# Nanobody mutants against a pyrimidine dimer DNA glycosylase

The target was a pyrimidine dimer DNA glycosylase from unclassified Caudoviricetes, possibly a single domain of the protein.

Target sequence: MTRINVVPASDLSQKELGGEWKELPRTFTLIKARVAKGQLPCDIKAPSEYVLGKGHVMFFFTRVKYLVDRYTELCNEMLNRGYKPNLEMFNDIIDDVESCIPLAWWGDYTPTASAIEMNVQRMIDNGTR

Starting nanobody (both chains numbered sequentially): QVQLVESGGGSVQAGGSLRLSCAASGSGFTIQKTGWYRQAPGKQRELVAAIKSDGTPNYADFVKGRFTISRDNAKNTVYLQMNSLKPEDTAVYYCKAFALLPGEKITVEFYWGQGTQVTVSS

This is the structural model for those sequences.
Amino acid sequence: MTRINVVPASDLSQKELGGEWKELPRTFTLIKARVAKGQLPCDIKAPSEYVLGKGHVMFFFTRVKYLVDRYTELCNEMLNRGYKPNLEMFNDIIDDVESCIPLAWWGDYTPTASAIEMNVQRMIDNGTR
Amino acid sequence: QVQLVESGGGSVQAGGSLRLSCAASGSGFTIQKTGWYRQAPGKQRELVAAIKSDGTPNYADFVKGRFTISRDNAKNTVYLQMNSLKPEDTAVYYCKAFALLPGEKITVEFYWGQGTQVTVSS
């Protein structure tokens, strides 16, 4: 399942880090599909805040700046741990996102205390903590 | 800290050729990929061709072998050779570079040129 975390990447377990790294690019693909259909940010019916269930990924569809920064943070954390992420793939994905997704979708996001607590509790419940 | 300067645009008859150049200057960066994009009036900007630092090219489907992207690492310059030009190729052509900045952490930067006009007459 695609899960976008809001805790620092340094706080993630190996399993959590690898999972998010592998799955986050799917969110870019979904956004690009909406753009290709001529949708605008105002057409996205997403929750007003970070949620874990239905709407989780859609919350981020208009927050492309957060997603790019997050993906970069994941890449850097993997390097810091001595893993070997595919940097060529990283470069291609980020370049493509910048080229294809209009500026209007490039919202930022600062995780709230509530969002962080929700994310941490989910990891505890899943037994990855 | 990267500046991109496009050149080589102009007017040409259908069937003709143009060669675009994108010269990169500046310091403190490593260019990973350079590409050409175009935007015709009333249309969205679209990829034409891109080339990675290792020389690997990528082309849009509409190119159909008519354009060739290449690089000269000594001059920090990327070229787009455009042959068999059609009126539909009329657009402003932009150079884009994707670069990594030096440091302990990866920092990603994107740079765009100001564009060069290509006009193809029937």

All structures, and every gain, loss or lack of change described here, were computed rather than measured.

## The CDR3 loop

The nanobody mutant Thr107→Ile ranked about level with the starting design, which remained the running best. Thr107 had no steady contact with the target, so replacing its hydroxyl with hydrocarbon probably put little at stake. The mutant could not be placed on the target with confidence, however.

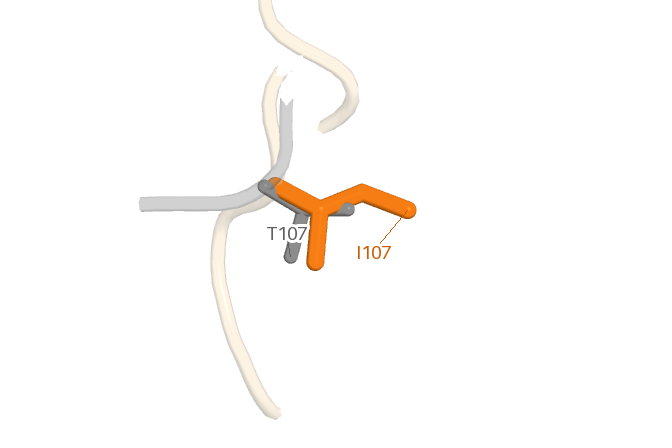
Thr107→Ile overlaid on the earlier pose, with no target residue near enough to draw; close-ups show the old side chain in gray, the new one in orange and target residues in blue. The close-ups each come from a single predicted structure, whose polar contacts are dashed; the discussion ignores those that don't recur across predictions.

With Phe98→Tyr, predicted affinity fell. The nanobody's Phe98 had rested against target Asn91 and Asp95. Tyrosine keeps the ring but adds a hydroxyl, which may have lacked room or a partner, although the mutant's pose was too uncertain to show this.

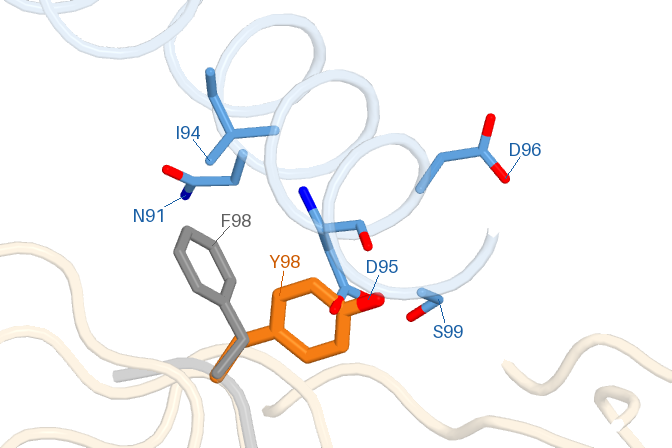
Phe98→Tyr overlaid on the earlier pose, with target Asn91, Ile94, Asp95, Asp96 and Ser99.

Phe98→Leu also ranked worse than the running best and gave no reliable pose. Leucine is hydrophobic, but it is smaller than phenylalanine and not flat, so it may have covered target Asn91 and Asp95 less well.

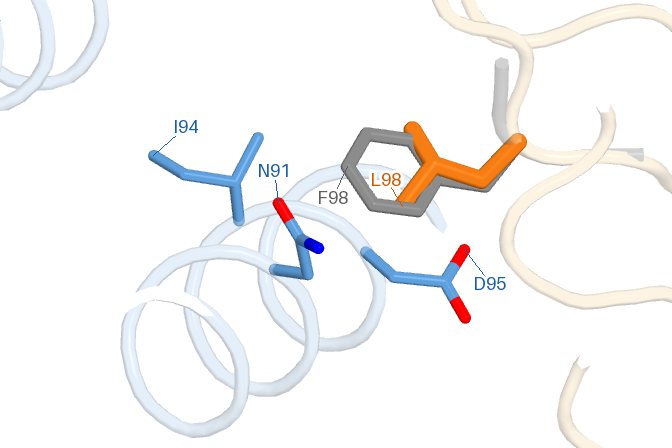
Phe98→Leu overlaid on the earlier pose, with target Asn91, Ile94 and Asp95.

Phe98→Ile lowered predicted affinity as well, and its placement was again uncertain. Isoleucine branches close to the backbone and cannot match the ring's reach. Together with the leucine result, this suggested that hydrophobicity alone was insufficient here.

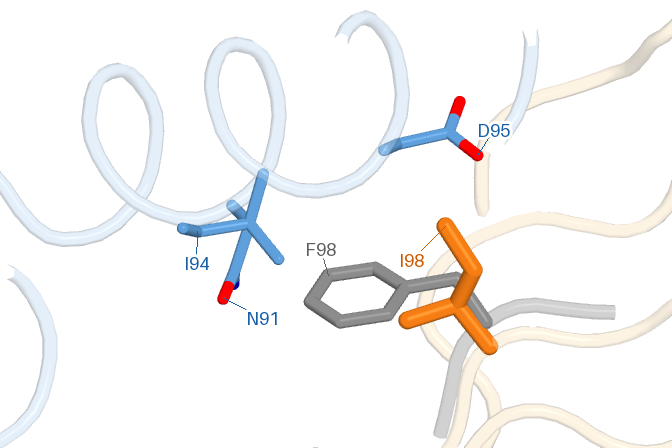
Phe98→Ile with target Asn91, Ile94 and Asp95.

## The acidic patch and CDR2

The mutation Lys52→Glu ranked worse. In CDR2, Lys52 had formed salt bridges with target Glu88 and Asp92. No dependable pose emerged, but reversing the charge would be expected to turn that attraction into repulsion.

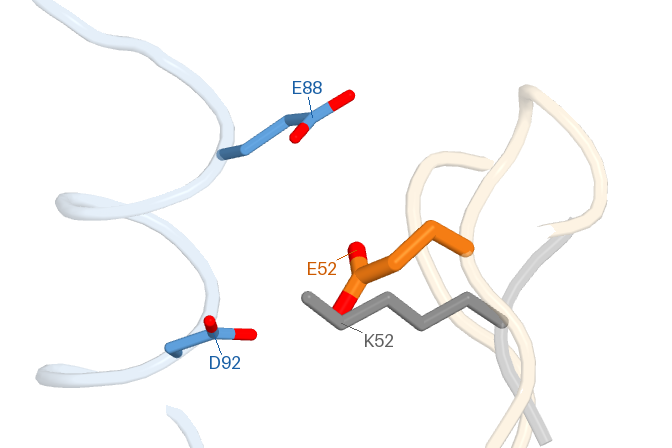
Lys52→Glu with target Glu88 and Asp92.

Predicted affinity dropped with Lys96→Ala. This CDR3 lysine had made salt bridges to target Asp95 and Glu98, along with hydrogen bonds to Ser99 and the Asp95 backbone. A methyl group can supply none of these, a likely reason for both the drop and the poorly defined complex.

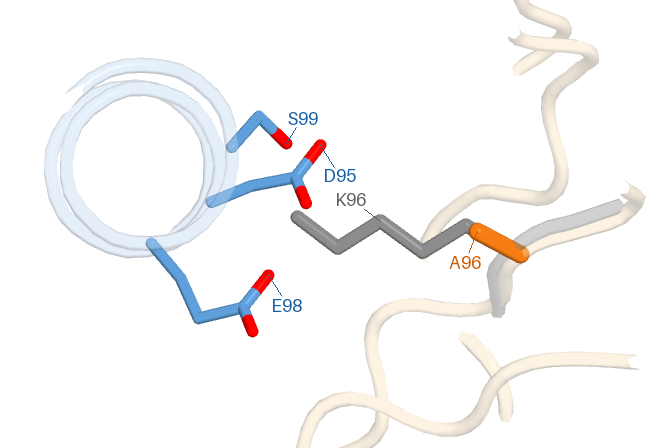
Lys96→Ala overlaid on the earlier pose, with target Asp95, Glu98 and Ser99.

Asp54→Glu left the ranking essentially unchanged and was not kept. Neither side chain had a steady target contact at this CDR2 position, so lengthening the acid by one carbon apparently neither made nor broke anything important.

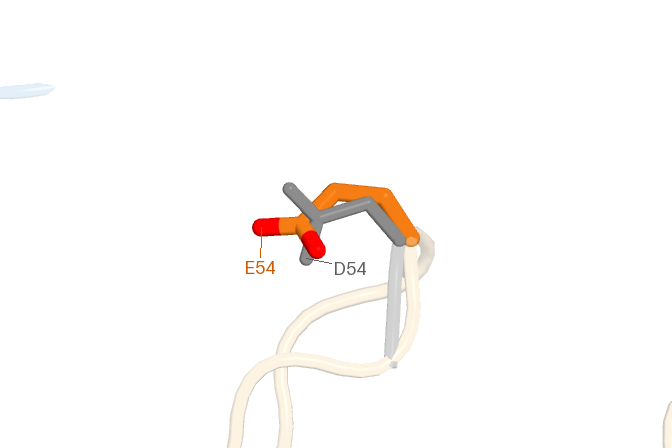
Asp54→Glu with the earlier nanobody overlaid on the new pose and no target residue near enough to draw.

## Target Phe90, Asn91 and their surroundings

For Gln32→Met, the ranking was worse than that of the running best, still the starting design. Gln32, in CDR1, had hydrogen-bonded to target Asn91. Methionine has a similar length but no amide, and it may have given up that bond without gaining a good fit. Its pose was unresolved.

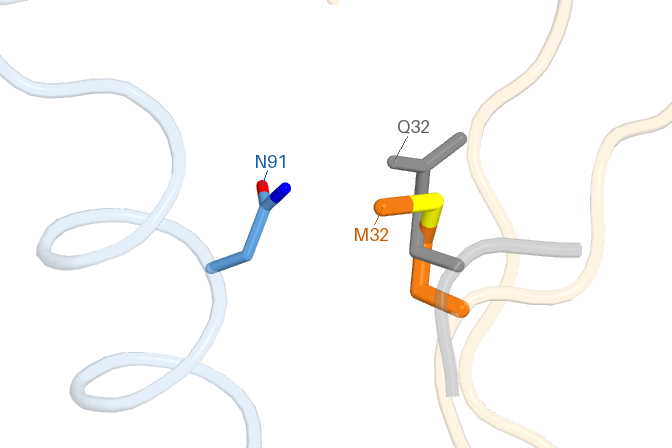
Gln32→Met with target Asn91.

Gln32→Arg likewise reduced predicted affinity and left the complex uncertain. Arginine can donate hydrogen bonds, but it is longer than glutamine and positively charged, and may have been a poor fit beside target Asn91.

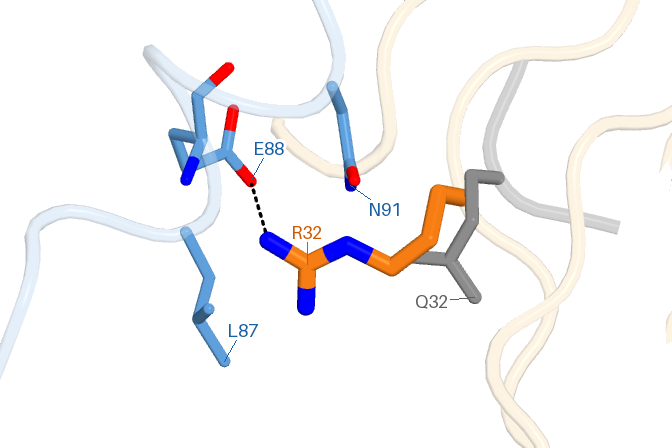
Gln32→Arg with target Leu87, Glu88 and Asn91.

Lys96→Thr ranked below the running best, without a trustworthy pose. Threonine offers a hydroxyl but lacks the length and charge that had linked lysine to target Asp95 and Glu98. As with alanine, the loss of those salt bridges was a plausible cause.

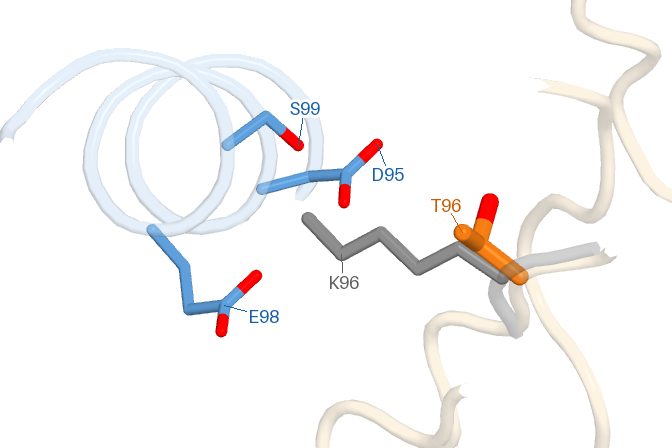
Lys96→Thr overlaid on the earlier pose, with target Asp95, Glu98 and Ser99.

Val108→Arg brought a fall in predicted affinity. The CDR3 valine had lain against the ring of target Phe90. The mutant's placement was doubtful, but a long, charged side chain would probably be hard to accommodate at a compact nonpolar contact.

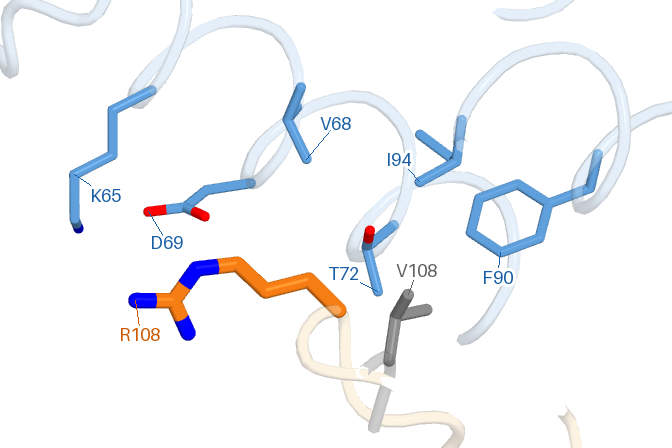
Val108→Arg with target Lys65, Val68, Asp69, Thr72, Phe90 and Ile94.

Asp54→Pro made no appreciable difference to the ranking and was set aside. The nanobody's Asp54 had no lasting target contact to lose, which may explain why both glutamate and proline were tolerated. The proline mutant's pose was uncertain, so its effect on the loop remained unknown.

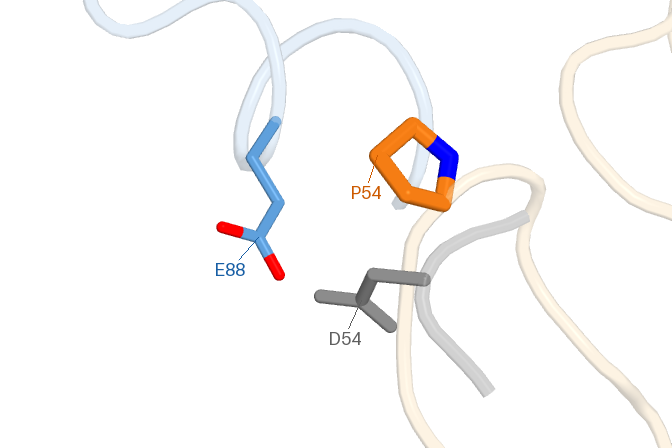
Asp54→Pro with target Glu88.

Phe98→Gln ranked worse and yielded no convincing pose. A flexible amide might in principle hydrogen-bond to target Asn91 or Asp95, but it did not make up for the ring. All the replacements at this nanobody position thus pointed to a preference for the flat, nonpolar shape of phenylalanine.

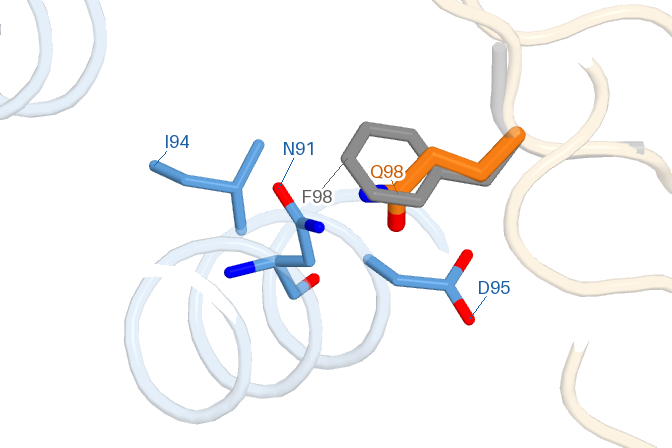
Phe98→Gln overlaid on the earlier pose, with target Asn91, Ile94 and Asp95.

With Gln32→Leu, predicted affinity rose, and the mutant became the running best. The hydrogen bond to target Asn91 disappeared, and leucine only grazed target Leu87, but the nanobody shifted its pose. Its Phe98 gained contacts with target Leu87 and Phe90. Framework Tyr37 left target Ser99 to hydrogen-bond with Asp95, while the nanobody's Lys52 lost its salt bridge to target Asp92.

The benefit probably came from this repositioning, which brought nonpolar surfaces together. Since methionine and arginine had both ranked worse, simply removing the glutamine was not enough, and leucine's compact, branched shape seemed to matter.

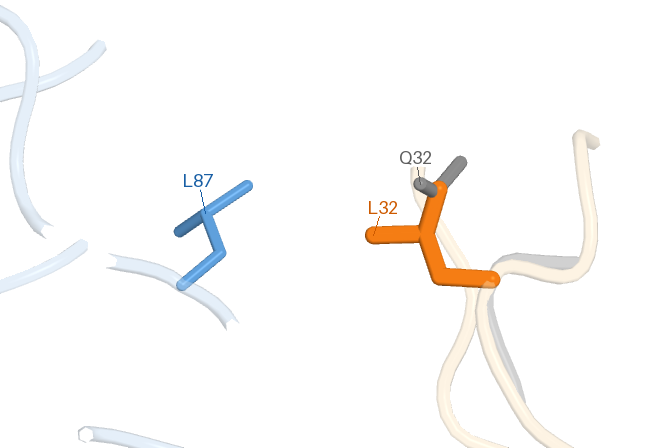
Gln32→Leu with target Leu87, the earlier nanobody overlaid on the new pose.

## CDR3 along the target helices

Phe110→Arg, made on the Leu32 design, ranked better and took over as the running best. In the shifted pose, Phe110 had touched target Phe90 and Ile94. Arginine kept the Ile94 contact, formed salt bridges with target Asp95 and Glu98, and hydrogen-bonded to Asn91. Its hydrocarbon stem and charged tip appeared well suited to a site where nonpolar and acidic residues adjoin.

Elsewhere, the nanobody's Ile106 gained a backbone hydrogen bond to target Asn80, and its Val108 picked up contact with target Phe90. Nanobody Lys33 and Tyr37 both lost their links to target Asp95, now engaged by the arginine.

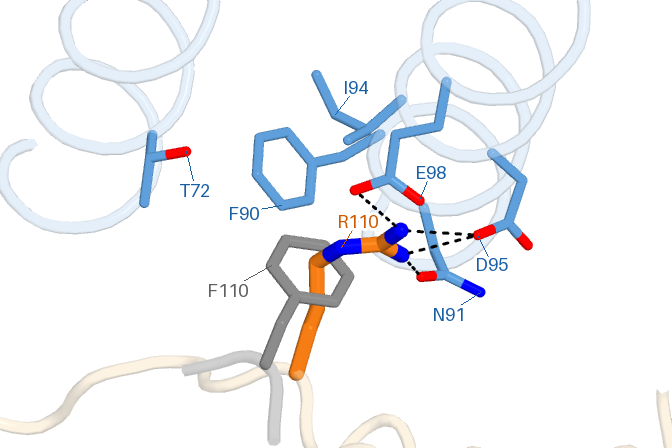
Phe110→Arg with target Thr72, Phe90, Asn91, Ile94, Asp95 and Glu98.

Thr107→Tyr caused a large fall in predicted affinity and was discarded. By this stage Thr107 lay against target Asn76, and tyrosine did the same, so the differences were elsewhere. Nanobody Phe98 and Val108 lost contact with target Leu87, and Arg110 lost its hydrogen bond to target Asn91. Nanobody Lys33 and Tyr37 returned to target Asp95, and Lys52 gained a close contact with target Glu88, evidently without compensating. The bulky ring may have unsettled CDR3, whereas the smaller isoleucine had been tolerated in the starting design.

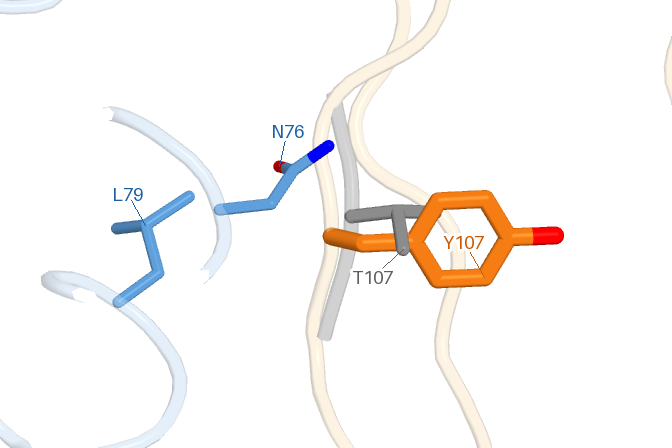
Thr107→Tyr with target Asn76 and Leu79.

Glu109→Gly ranked far better than the running best and replaced it, retaining Leu32 and Arg110. Neither glutamate nor glycine had a steady target contact. The neighbouring Val108 traded target Leu87 for Cys75, too small a change to explain so large an effect. Glycine may have let the loop settle more comfortably, or removing a negative charge may have eased the approach to an acidic surface.

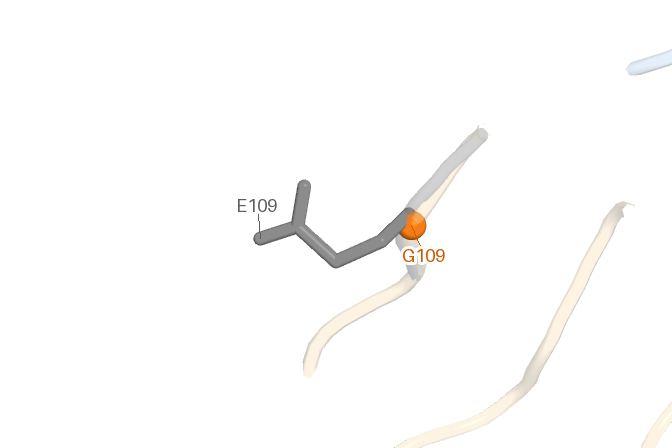
Glu109→Gly, with no target residue near enough to draw.

Predicted affinity held roughly steady with Ile106→Leu, and the mutation was not carried forward. Both isomers sat against target Leu79, although the leucine mutant lacked the backbone hydrogen bond to target Asn80. Nonpolar contact seemed to matter more here than the exact branching.

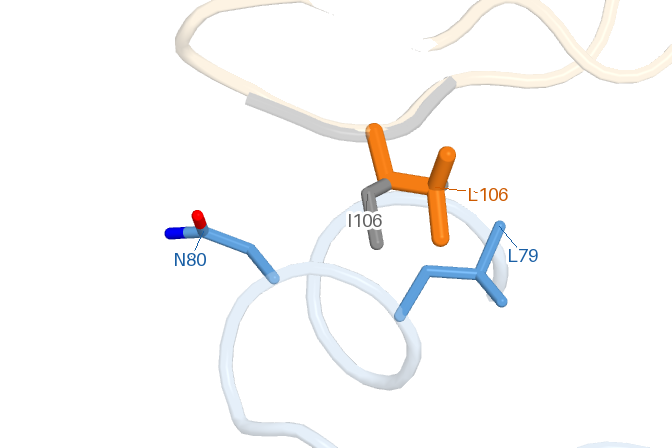
Ile106→Leu with target Leu79 and Asn80.

## The complex and the target's preferences

The best design overall carried Gln32→Leu + Glu109→Gly + Phe110→Arg. It ranked far better than the starting nanobody, and its interface was predicted with confidence.

Final nanobody: QVQLVESGGGSVQAGGSLRLSCAASGSGFTILKTGWYRQAPGKQRELVAAIKSDGTPNYADFVKGRFTISRDNAKNTVYLQMNSLKPEDTAVYYCKAFALLPGEKITVGRYWGQGTQVTVSS

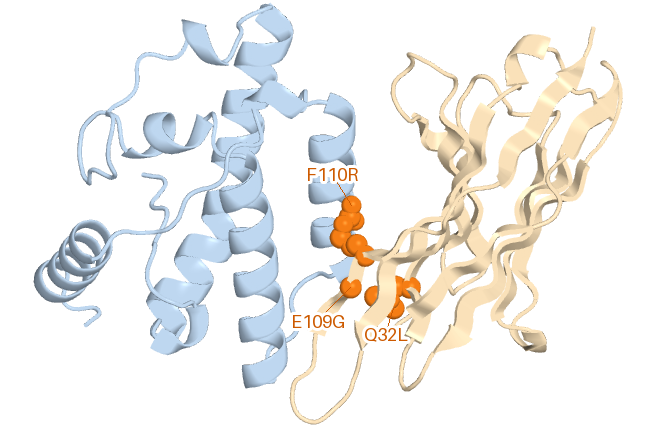
The whole final complex, with the target in pale blue, the nanobody in pale orange and side chains that differ from the start as orange spheres.

The predictions favored positive side chains facing the target's acidic residues. In the final model, nanobody Lys96 and Arg110 both paired with target Asp95 and Glu98, Lys52 with target Glu88, and Lys33 with target Asp92. Arginine suited position 110, where it also reached target Asn91 and Ile94. Short, neutral residues at nanobody position 96 and an acid at 52 were disfavored.

The adjoining nonpolar surface favored hydrophobic residues of particular shapes. Nanobody Phe98 covered target Leu87, Phe90 and Asn91, and was preferred to tyrosine, leucine, isoleucine and glutamine, though these were tested only before the pose shifted. At position 32, beside target Leu87, leucine outranked glutamine, methionine and arginine. Nanobody Val108 met target Cys75 and Phe90, while position 106 accepted isoleucine or leucine against target Leu79. The backbone of this CDR3 stretch also hydrogen-bonded to target Asn76 and Asn80.

Within that stretch, the predictions favored a modest side chain at 107 over a bulky aromatic one, and valine over arginine at 108. They strongly favored glycine over glutamate at 109, even without a steady target contact, whereas the changes tried at 54 made little difference.